Target, a bacterial MBL fold hydrolase: MIKVKKFTFSSFLENTYLIWDESSKETMIVDPGCYDSYEEKELEGFISSNKLVVRYLVNTHCHIDHIFGCRFVKENYKVPYYAPENDLPLIEQFDKQIEFLGMELKINPPLPDHYISEDLKLKLGKTEPVFLFTPGHTPGEYCIYFPEDKICLTGDVLFQSSVGRADLWGGNYDTLLQSIKTKLLSLPDETVIYSGHGDESTIGEEKKYNPFLAEMNMW

Starting design, a 65-residue minibinder: SMTEPARLFKRNLESAIKYLEKEGDEESAEKVRQIYDGFMAAGGTDKDVLMYQQSLIAVAFNFFN

Co-folded model of the target and the binder:
Amino acid sequence: MIKVKKFTFSSFLENTYLIWDESSKETMIVDPGCYDSYEEKELEGFISSNKLVVRYLVNTHCHIDHIFGCRFVKENYKVPYYAPENDLPLIEQFDKQIEFLGMELKINPPLPDHYISEDLKLKLGKTEPVFLFTPGHTPGEYCIYFPEDKICLTGDVLFQSSVGRADLWGGNYDTLLQSIKTKLLSLPDETVIYSGHGDESTIGEEKKYNPFLAEMNMW
Amino acid sequence: SMTEPARLFKRNLESAIKYLEKEGDEESAEKVRQIYDGFMAAGGTDKDVLMYQQSLIAVAFNFFN
């Protein structure tokens, strides 16, 4: 059985997820947005007190608020880092964006060890997530779907009552809506979505009430 | 008054305006001023941070590209 812990970090209110198999304690850290030492200690403290066994660092996409903590995680747990190849320019411009925002400079996040593809096989105990290619908010974004547990980490693709912006670098609104339609709305209605910002929802709830998906109901 | 996330975001907006003014990019500086004004007019709450943060990120990324 997969367990989920959400942390909301930084001035960007970014949702960081710990996803683990209850029996093995094998853990994936998704989009670590911890920026200061207090947030880093909060994340580390939860991992140690729950005896979680960190196996993977994974990004859904590489906007700066989703990668703030990638160096900390990589150095502290020494695990392989998986990220979308098409989002590498966002990682490469991290330090410039930090300076622009007047934030204290951090050491740049590391480059990924591996790239995500829909064929990627990662295991948490006996559980294996499905990586769904969902470009539009960024050119490389993936959602992370756990079919048996009926959970999907949707990054900044689909939110409760909203969708990701598509007017940022490499974004495209028609592409984003097509990704949602073909990759997310086809999932079971009871699938719980855990997004990069804000509160949880379900695929069924968003199909019925999300105002950005109303035109898609003609399907 | 303001929460810590909201206070930090306000400082990020102010820093971005100063940076763009120093670089002479008045068009981009005006975009961030409009984001700042919208954030403050809405109330400057944590809900407002979520609404405006991606606009600021967009200005940053476009400026460097």

At the start, binder helices 1 and 3 lay against a site that included the target's Ser11, Phe12 and Leu13 loop, a helix bearing Phe100 and Leu101, and a more polar region around Asp156, Arg165 and His197. All structures and effects on binding described here were computed, not measured in a laboratory.

In trial 1, V49I was predicted to enhance affinity compared with the starting design, and it was carried forward. Both valine and isoleucine at this helix 3 position rested against target Leu13, so the extra carbon may simply have filled that hydrophobic contact better. Elsewhere, binder Leu50 reached target Phe159 and binder Leu56 reached target Phe100, while binder Ser15 and Asn65 lost hydrogen bonds.

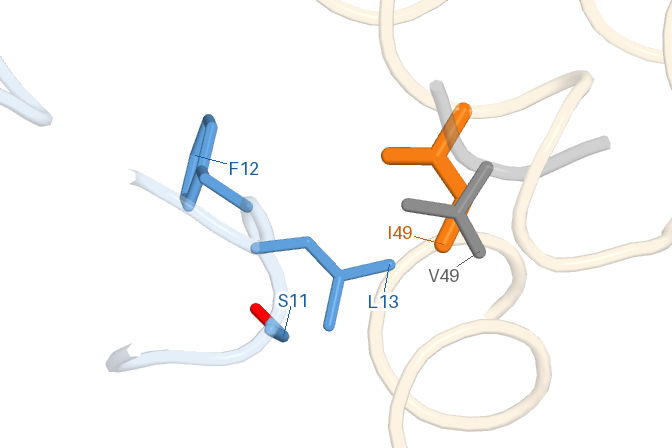
V49I beside target Ser11, Phe12 and Leu13, with the old side chain in gray, the new one in orange and target residues in blue. Dashes in these pictures mark polar contacts in a single prediction; the text goes by what most predictions agree on, which may be fewer bonds.

For predicted binding, Y19R in trial 2 was strongly detrimental. The helix 1 tyrosine had lain against target Glu99 and Phe100. Arginine still touched Phe100 and hydrogen-bonded to the backbone of both, but binder Ala16 and Leu56 lost contact with that ring. The new polar bonds apparently could not replace a broad aromatic surface.

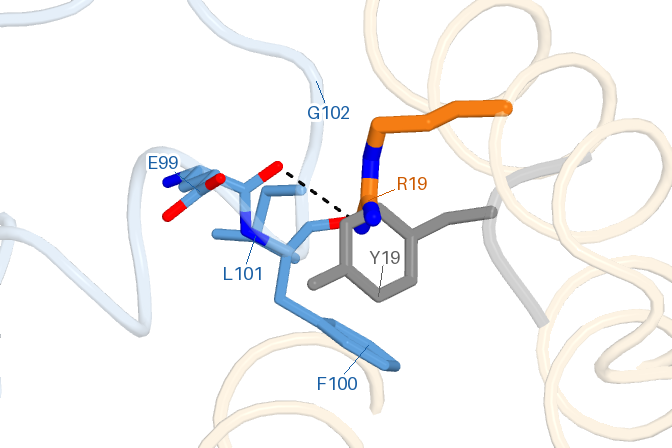
Y19R with target Glu99, Phe100, Leu101 and Gly102.

The S15I variant of trial 3 was expected to associate far less readily than the best design so far. Ser15, on binder helix 1, had only grazed target Phe100, Leu101 and Gly102. The variant could not be placed reliably, so crowding by the branched isoleucine remained only a possible explanation.

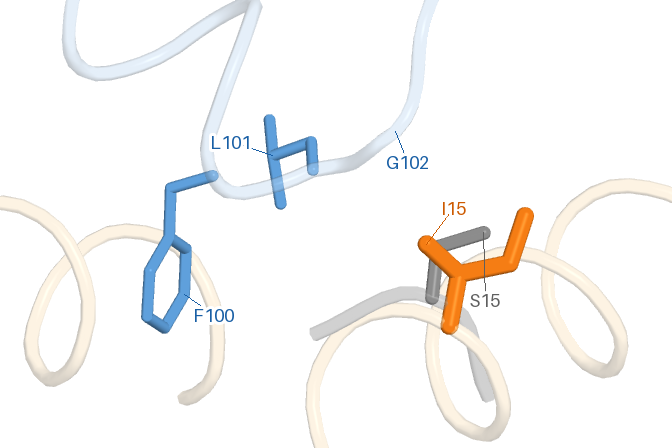
S15I and target Phe100, Leu101 and Gly102.

In trial 4, N12Q sharply lowered predicted binding. Asn12, on binder helix 1, had sat against target Leu101, and the glutamine variant gave no dependable binding geometry. Glutamine carries the same amide one carbon farther out, which suggested that reach mattered here.

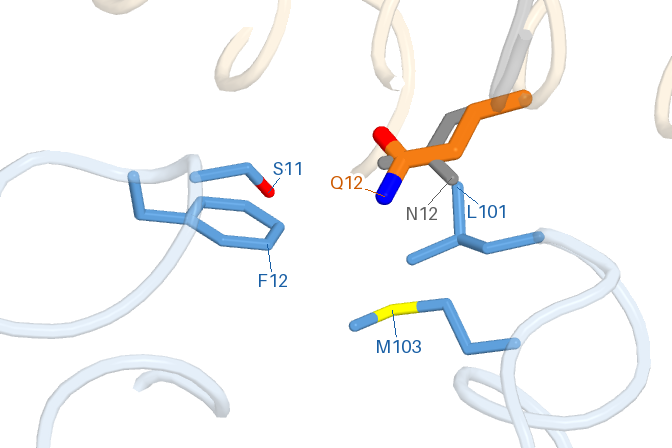
N12Q and target Ser11, Phe12, Leu101 and Met103.

Trial 5 introduced N12W, and the computed verdict was strongly destabilizing for binding. Again there was no trustworthy complex to show what replaced the asparagine's contact with target Leu101. A bulky ring and a slightly longer amide had both fared badly, consistent with limited room at this position.

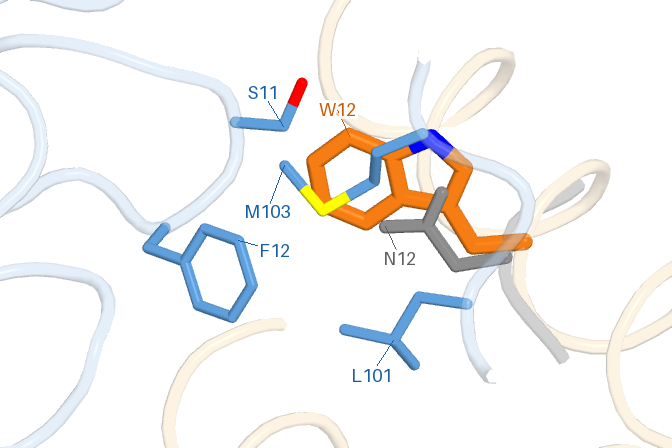
N12W and target Ser11, Phe12, Leu101 and Met103.

F64N, in trial 6, was predicted to reduce affinity greatly compared with the best design so far. Near the end of binder helix 3, the phenylalanine had spanned target Gln93, Lys96 and Phe100. Asparagine kept only Lys96, adding a hydrogen bond to its backbone, and other binder contacts around target Phe100 were rearranged. As at binder position 19, a backbone bond seemed a poor exchange for aromatic packing.

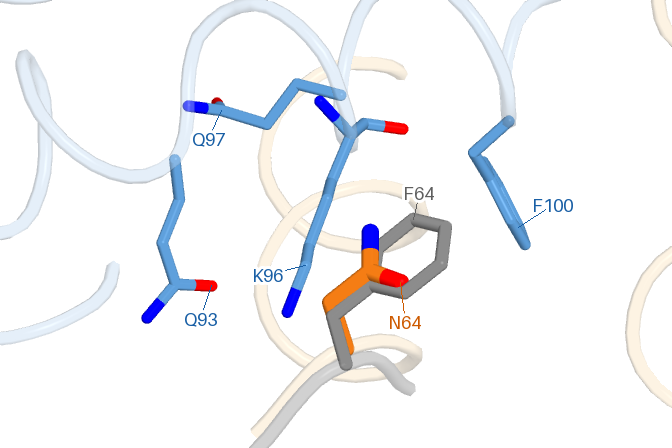
F64N with target Gln93, Lys96, Gln97 and Phe100.

For modelled binding, A60M in trial 7 was highly beneficial, and it joined V49I in the best design so far. The helix 3 alanine had touched only target Phe100, whereas methionine reached Gln97 as well. Its long, flexible, nonpolar side chain probably filled space that a methyl group left open. Binder Ser15 also gained hydrogen bonds to the backbone of target Phe100 and Gly102, although some contacts with target Phe159, Arg165 and Leu168 fell away.

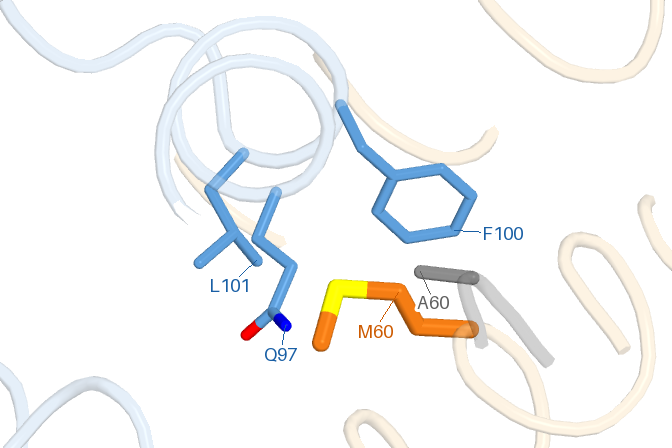
A60M with target Gln97, Phe100 and Leu101.

The P5A variant of trial 8 was predicted to associate about as readily as the best design so far, and it was not kept. Proline and alanine both met target Leu13 from the beginning of helix 1, suggesting that this contact did not depend on the proline ring.

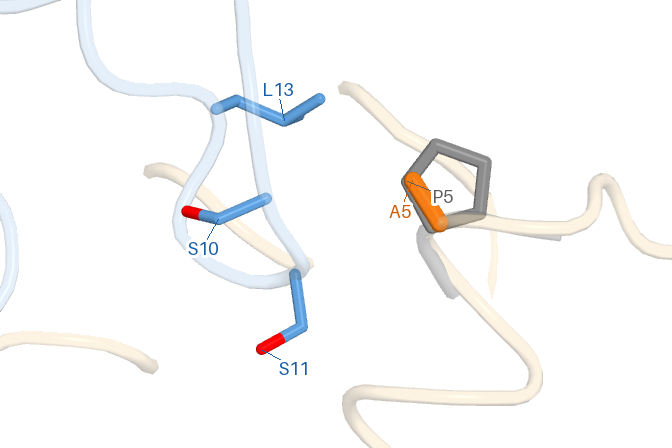
P5A with target Ser10, Ser11 and Leu13.

In trial 9, S55Q lowered computed binding. The helix 3 serine had hydrogen-bonded to target Arg165, which glutamine only brushed. Binder Pro5 and Asp46 also came away from target Leu13, and binder Asn12 lost its bond to target Ser11. The longer side chain presumably held its polar group at an unsuitable distance from the arginine.

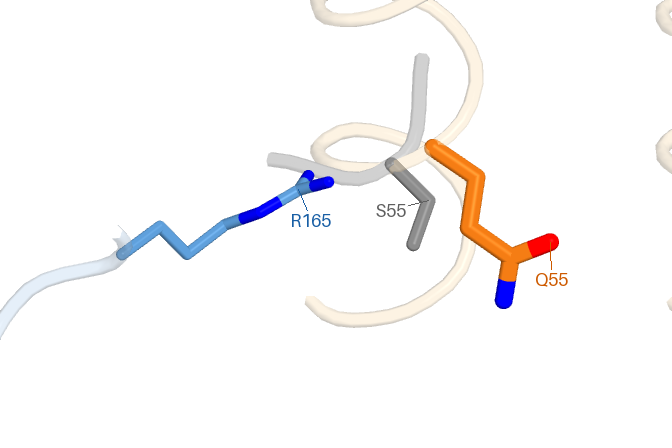
S55Q with target Arg165.

The mutation in trial 10 was S15M, predicted to be strongly destabilizing for binding. By then, binder Ser15 was hydrogen-bonded to the backbone of target Phe100 and Gly102 and rested on Leu101. Methionine touched only Gly102, and a backbone-to-backbone bond between binder Ala16 and target Phe100 disappeared. Together with S15I, this suggested that a small hydroxyl side chain let helix 1 approach the target more closely than larger nonpolar ones did.

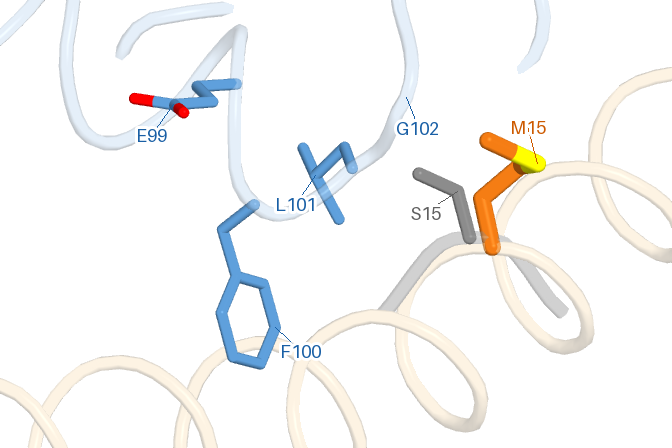
S15M with target Glu99, Phe100, Leu101 and Gly102.

Q54Y, in trial 11, was expected to reduce affinity greatly relative to the best design so far. Gln54, on binder helix 3, had leaned on target Arg165 and hydrogen-bonded to it through its own backbone. Tyrosine contacted target Arg165 and Leu168 and bonded to Asp156 and His197, but the backbone bond was gone, as were the bonds from binder Asn12 to target Ser11 and Leu101. Accommodating the rigid ring may have unsettled the rest of the interface.

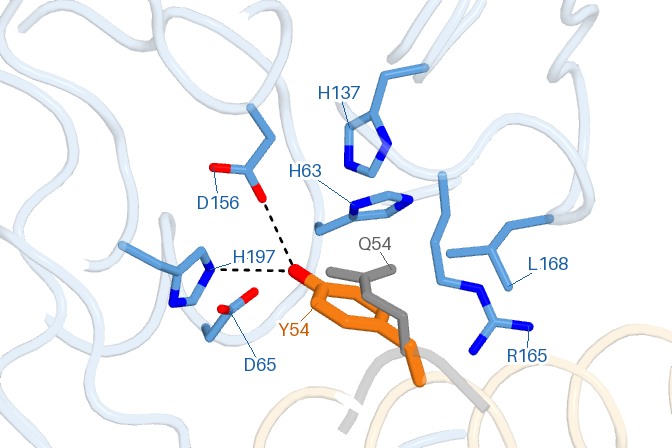
Q54Y among target residues including Asp156, Arg165, Leu168 and His197.

For predicted binding, Q54L in trial 12 was severely detrimental. No reliable arrangement emerged, so the fate of the glutamine's contacts with target Arg165 was unknown. Leucine offers no side-chain hydrogen bonds to this polar region, and tyrosine is much bulkier, so the position may favor a side chain both slender and polar.

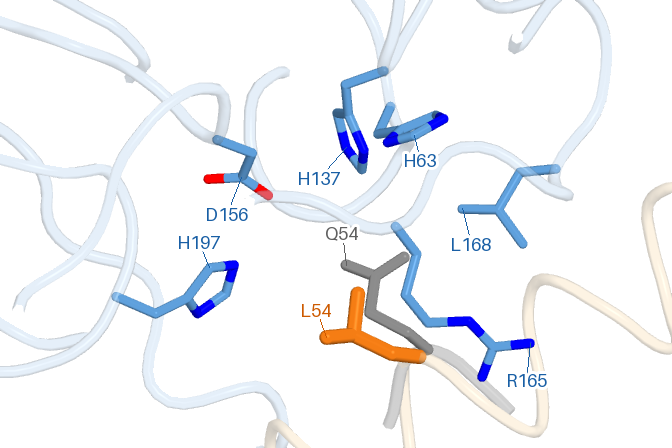
The Q54L variant laid onto the earlier design's pose, with target His63, His137, Asp156, Arg165, Leu168 and His197.

The E4L variant of trial 13 was modelled as associating less readily than the best design so far. Neither glutamate nor leucine at this early helix 1 position made a lasting contact with the target, so the contacts did not explain the decline.

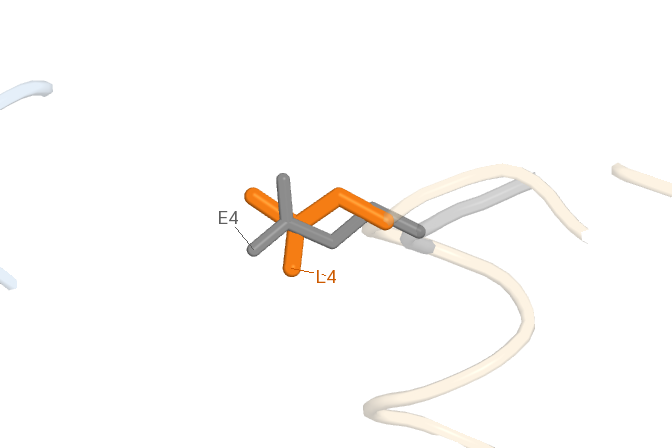
E4L, with no target residue close enough to be drawn.

In trial 14, L8E lowered expected binding. The helix 1 leucine had scarcely reached target Ser11. Glutamate made fuller contact with that serine, but binder Asn12 lost its hydrogen bond to it. The charged group may have disturbed its neighbor's bond without supplying one of its own.

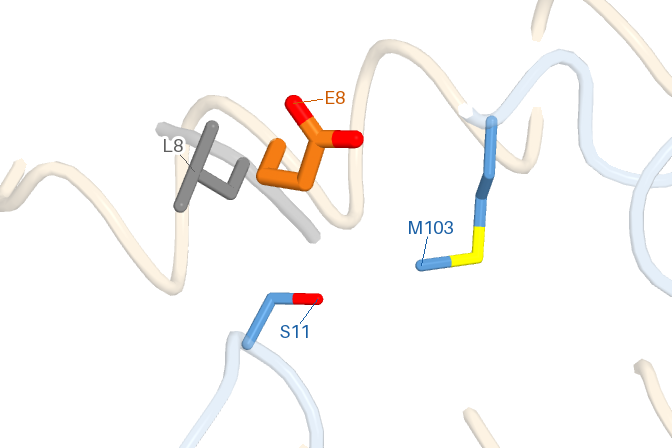
L8E with target Ser11 and Met103.

Trial 15 introduced E4R, and the computed verdict was stabilizing for binding, so it was kept alongside V49I/A60M. Where glutamate had found no steady partner, arginine formed a salt bridge with target Asp36. Since leucine had also removed the negative charge and done worse, the gain probably came from the long, positively charged side chain. Elsewhere, target Arg165 traded a hydrogen bond with binder Ser55 for one with binder Gln54.

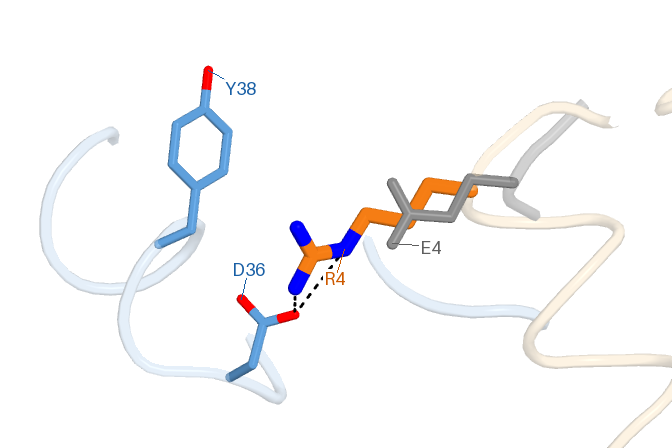
E4R with target Asp36 and Tyr38.

F61T, in trial 16, was predicted to enhance affinity over the best design so far, and it was carried forward. The helix 3 phenylalanine had lain against target Leu90, Leu168 and Trp169. Threonine kept the Leu90 contact and hydrogen-bonded to the Trp169 backbone. Binder Phe9 and Ile49 now met target Phe12, and binder Gln53 bonded to target His197, although binder Gln54 lost bonds to target Arg165. The smaller residue may have let both helices settle more closely around target Phe12.

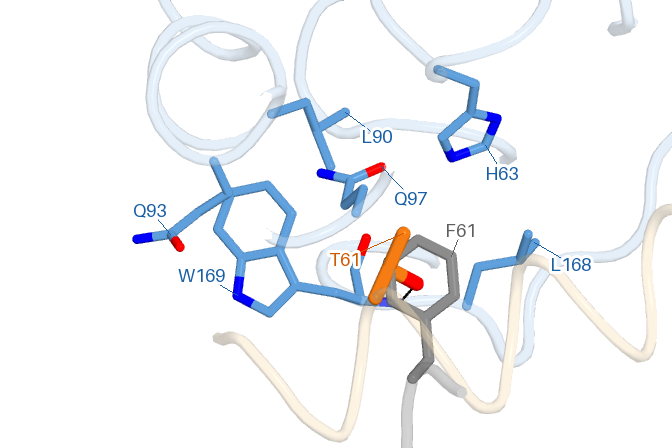
F61T among target residues including Leu90, Leu168 and Trp169.

For predicted binding, N65D in trial 17 was roughly neutral, and it was not kept. The binder's terminal asparagine had touched target Trp169. Aspartate retained that contact and added a hydrogen bond, while binder Ala58 lost touch with target Asp167. A bond at the chain end, probably in competition with water, may have been worth little.

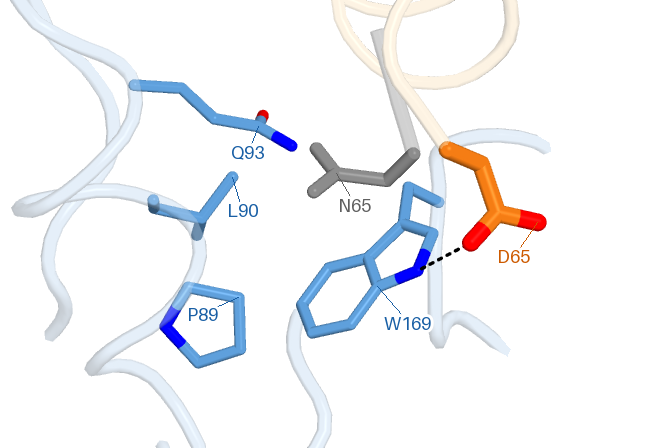
N65D with target Pro89, Leu90, Gln93 and Trp169.

The best design overall was E4R/V49I/A60M/F61T. Its interface was modelled with confidence, and it was predicted to bind far better than the start.

Final design: SMTRPARLFKRNLESAIKYLEKEGDEESAEKVRQIYDGFMAAGGTDKDILMYQQSLIAVMTNFFN

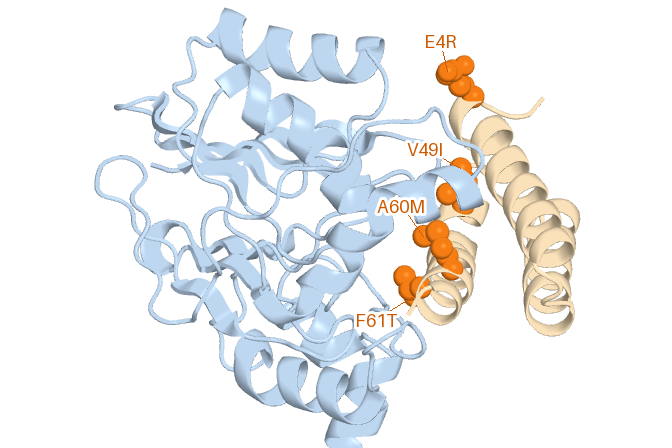
The whole final complex, with the target in pale blue, the binder in pale orange and the E4R/V49I/A60M/F61T side chains as orange spheres.

Taken together, the predictions favored generous hydrophobic cover around target Phe100, with aromatic rings at binder positions 19 and 64 and a long nonpolar side chain at 60. In the final complex, binder Met60 touched target Ile64, Gln97, Phe100 and Leu101. They also favored isoleucine at binder position 49, against target Phe12 and Leu13.

At the polar contacts, the predictions favored a close match in size. Binder Asn12 and Ser15 suited target Ser11 and the backbone from Phe100 to Gly102. Binder Gln54 and Ser55 suited the region of target Asp156 and Arg165, where both made hydrogen bonds in the final model. Toward the binder's ends, the preferences were arginine at 4, for target Asp36, and a compact threonine at 61, for the backbone of target Trp169. Binder positions 5 and 65 each tolerated the one substitution tried.

The changes to avoid, by these predictions, were larger side chains at binder positions 12, 15 and 55, tyrosine or leucine at 54, glutamate at 8, leucine at 4, and polar replacements for the rings at 19 and 64. An added hydrogen bond was not enough in itself, particularly when it came at the cost of packing against target Phe100.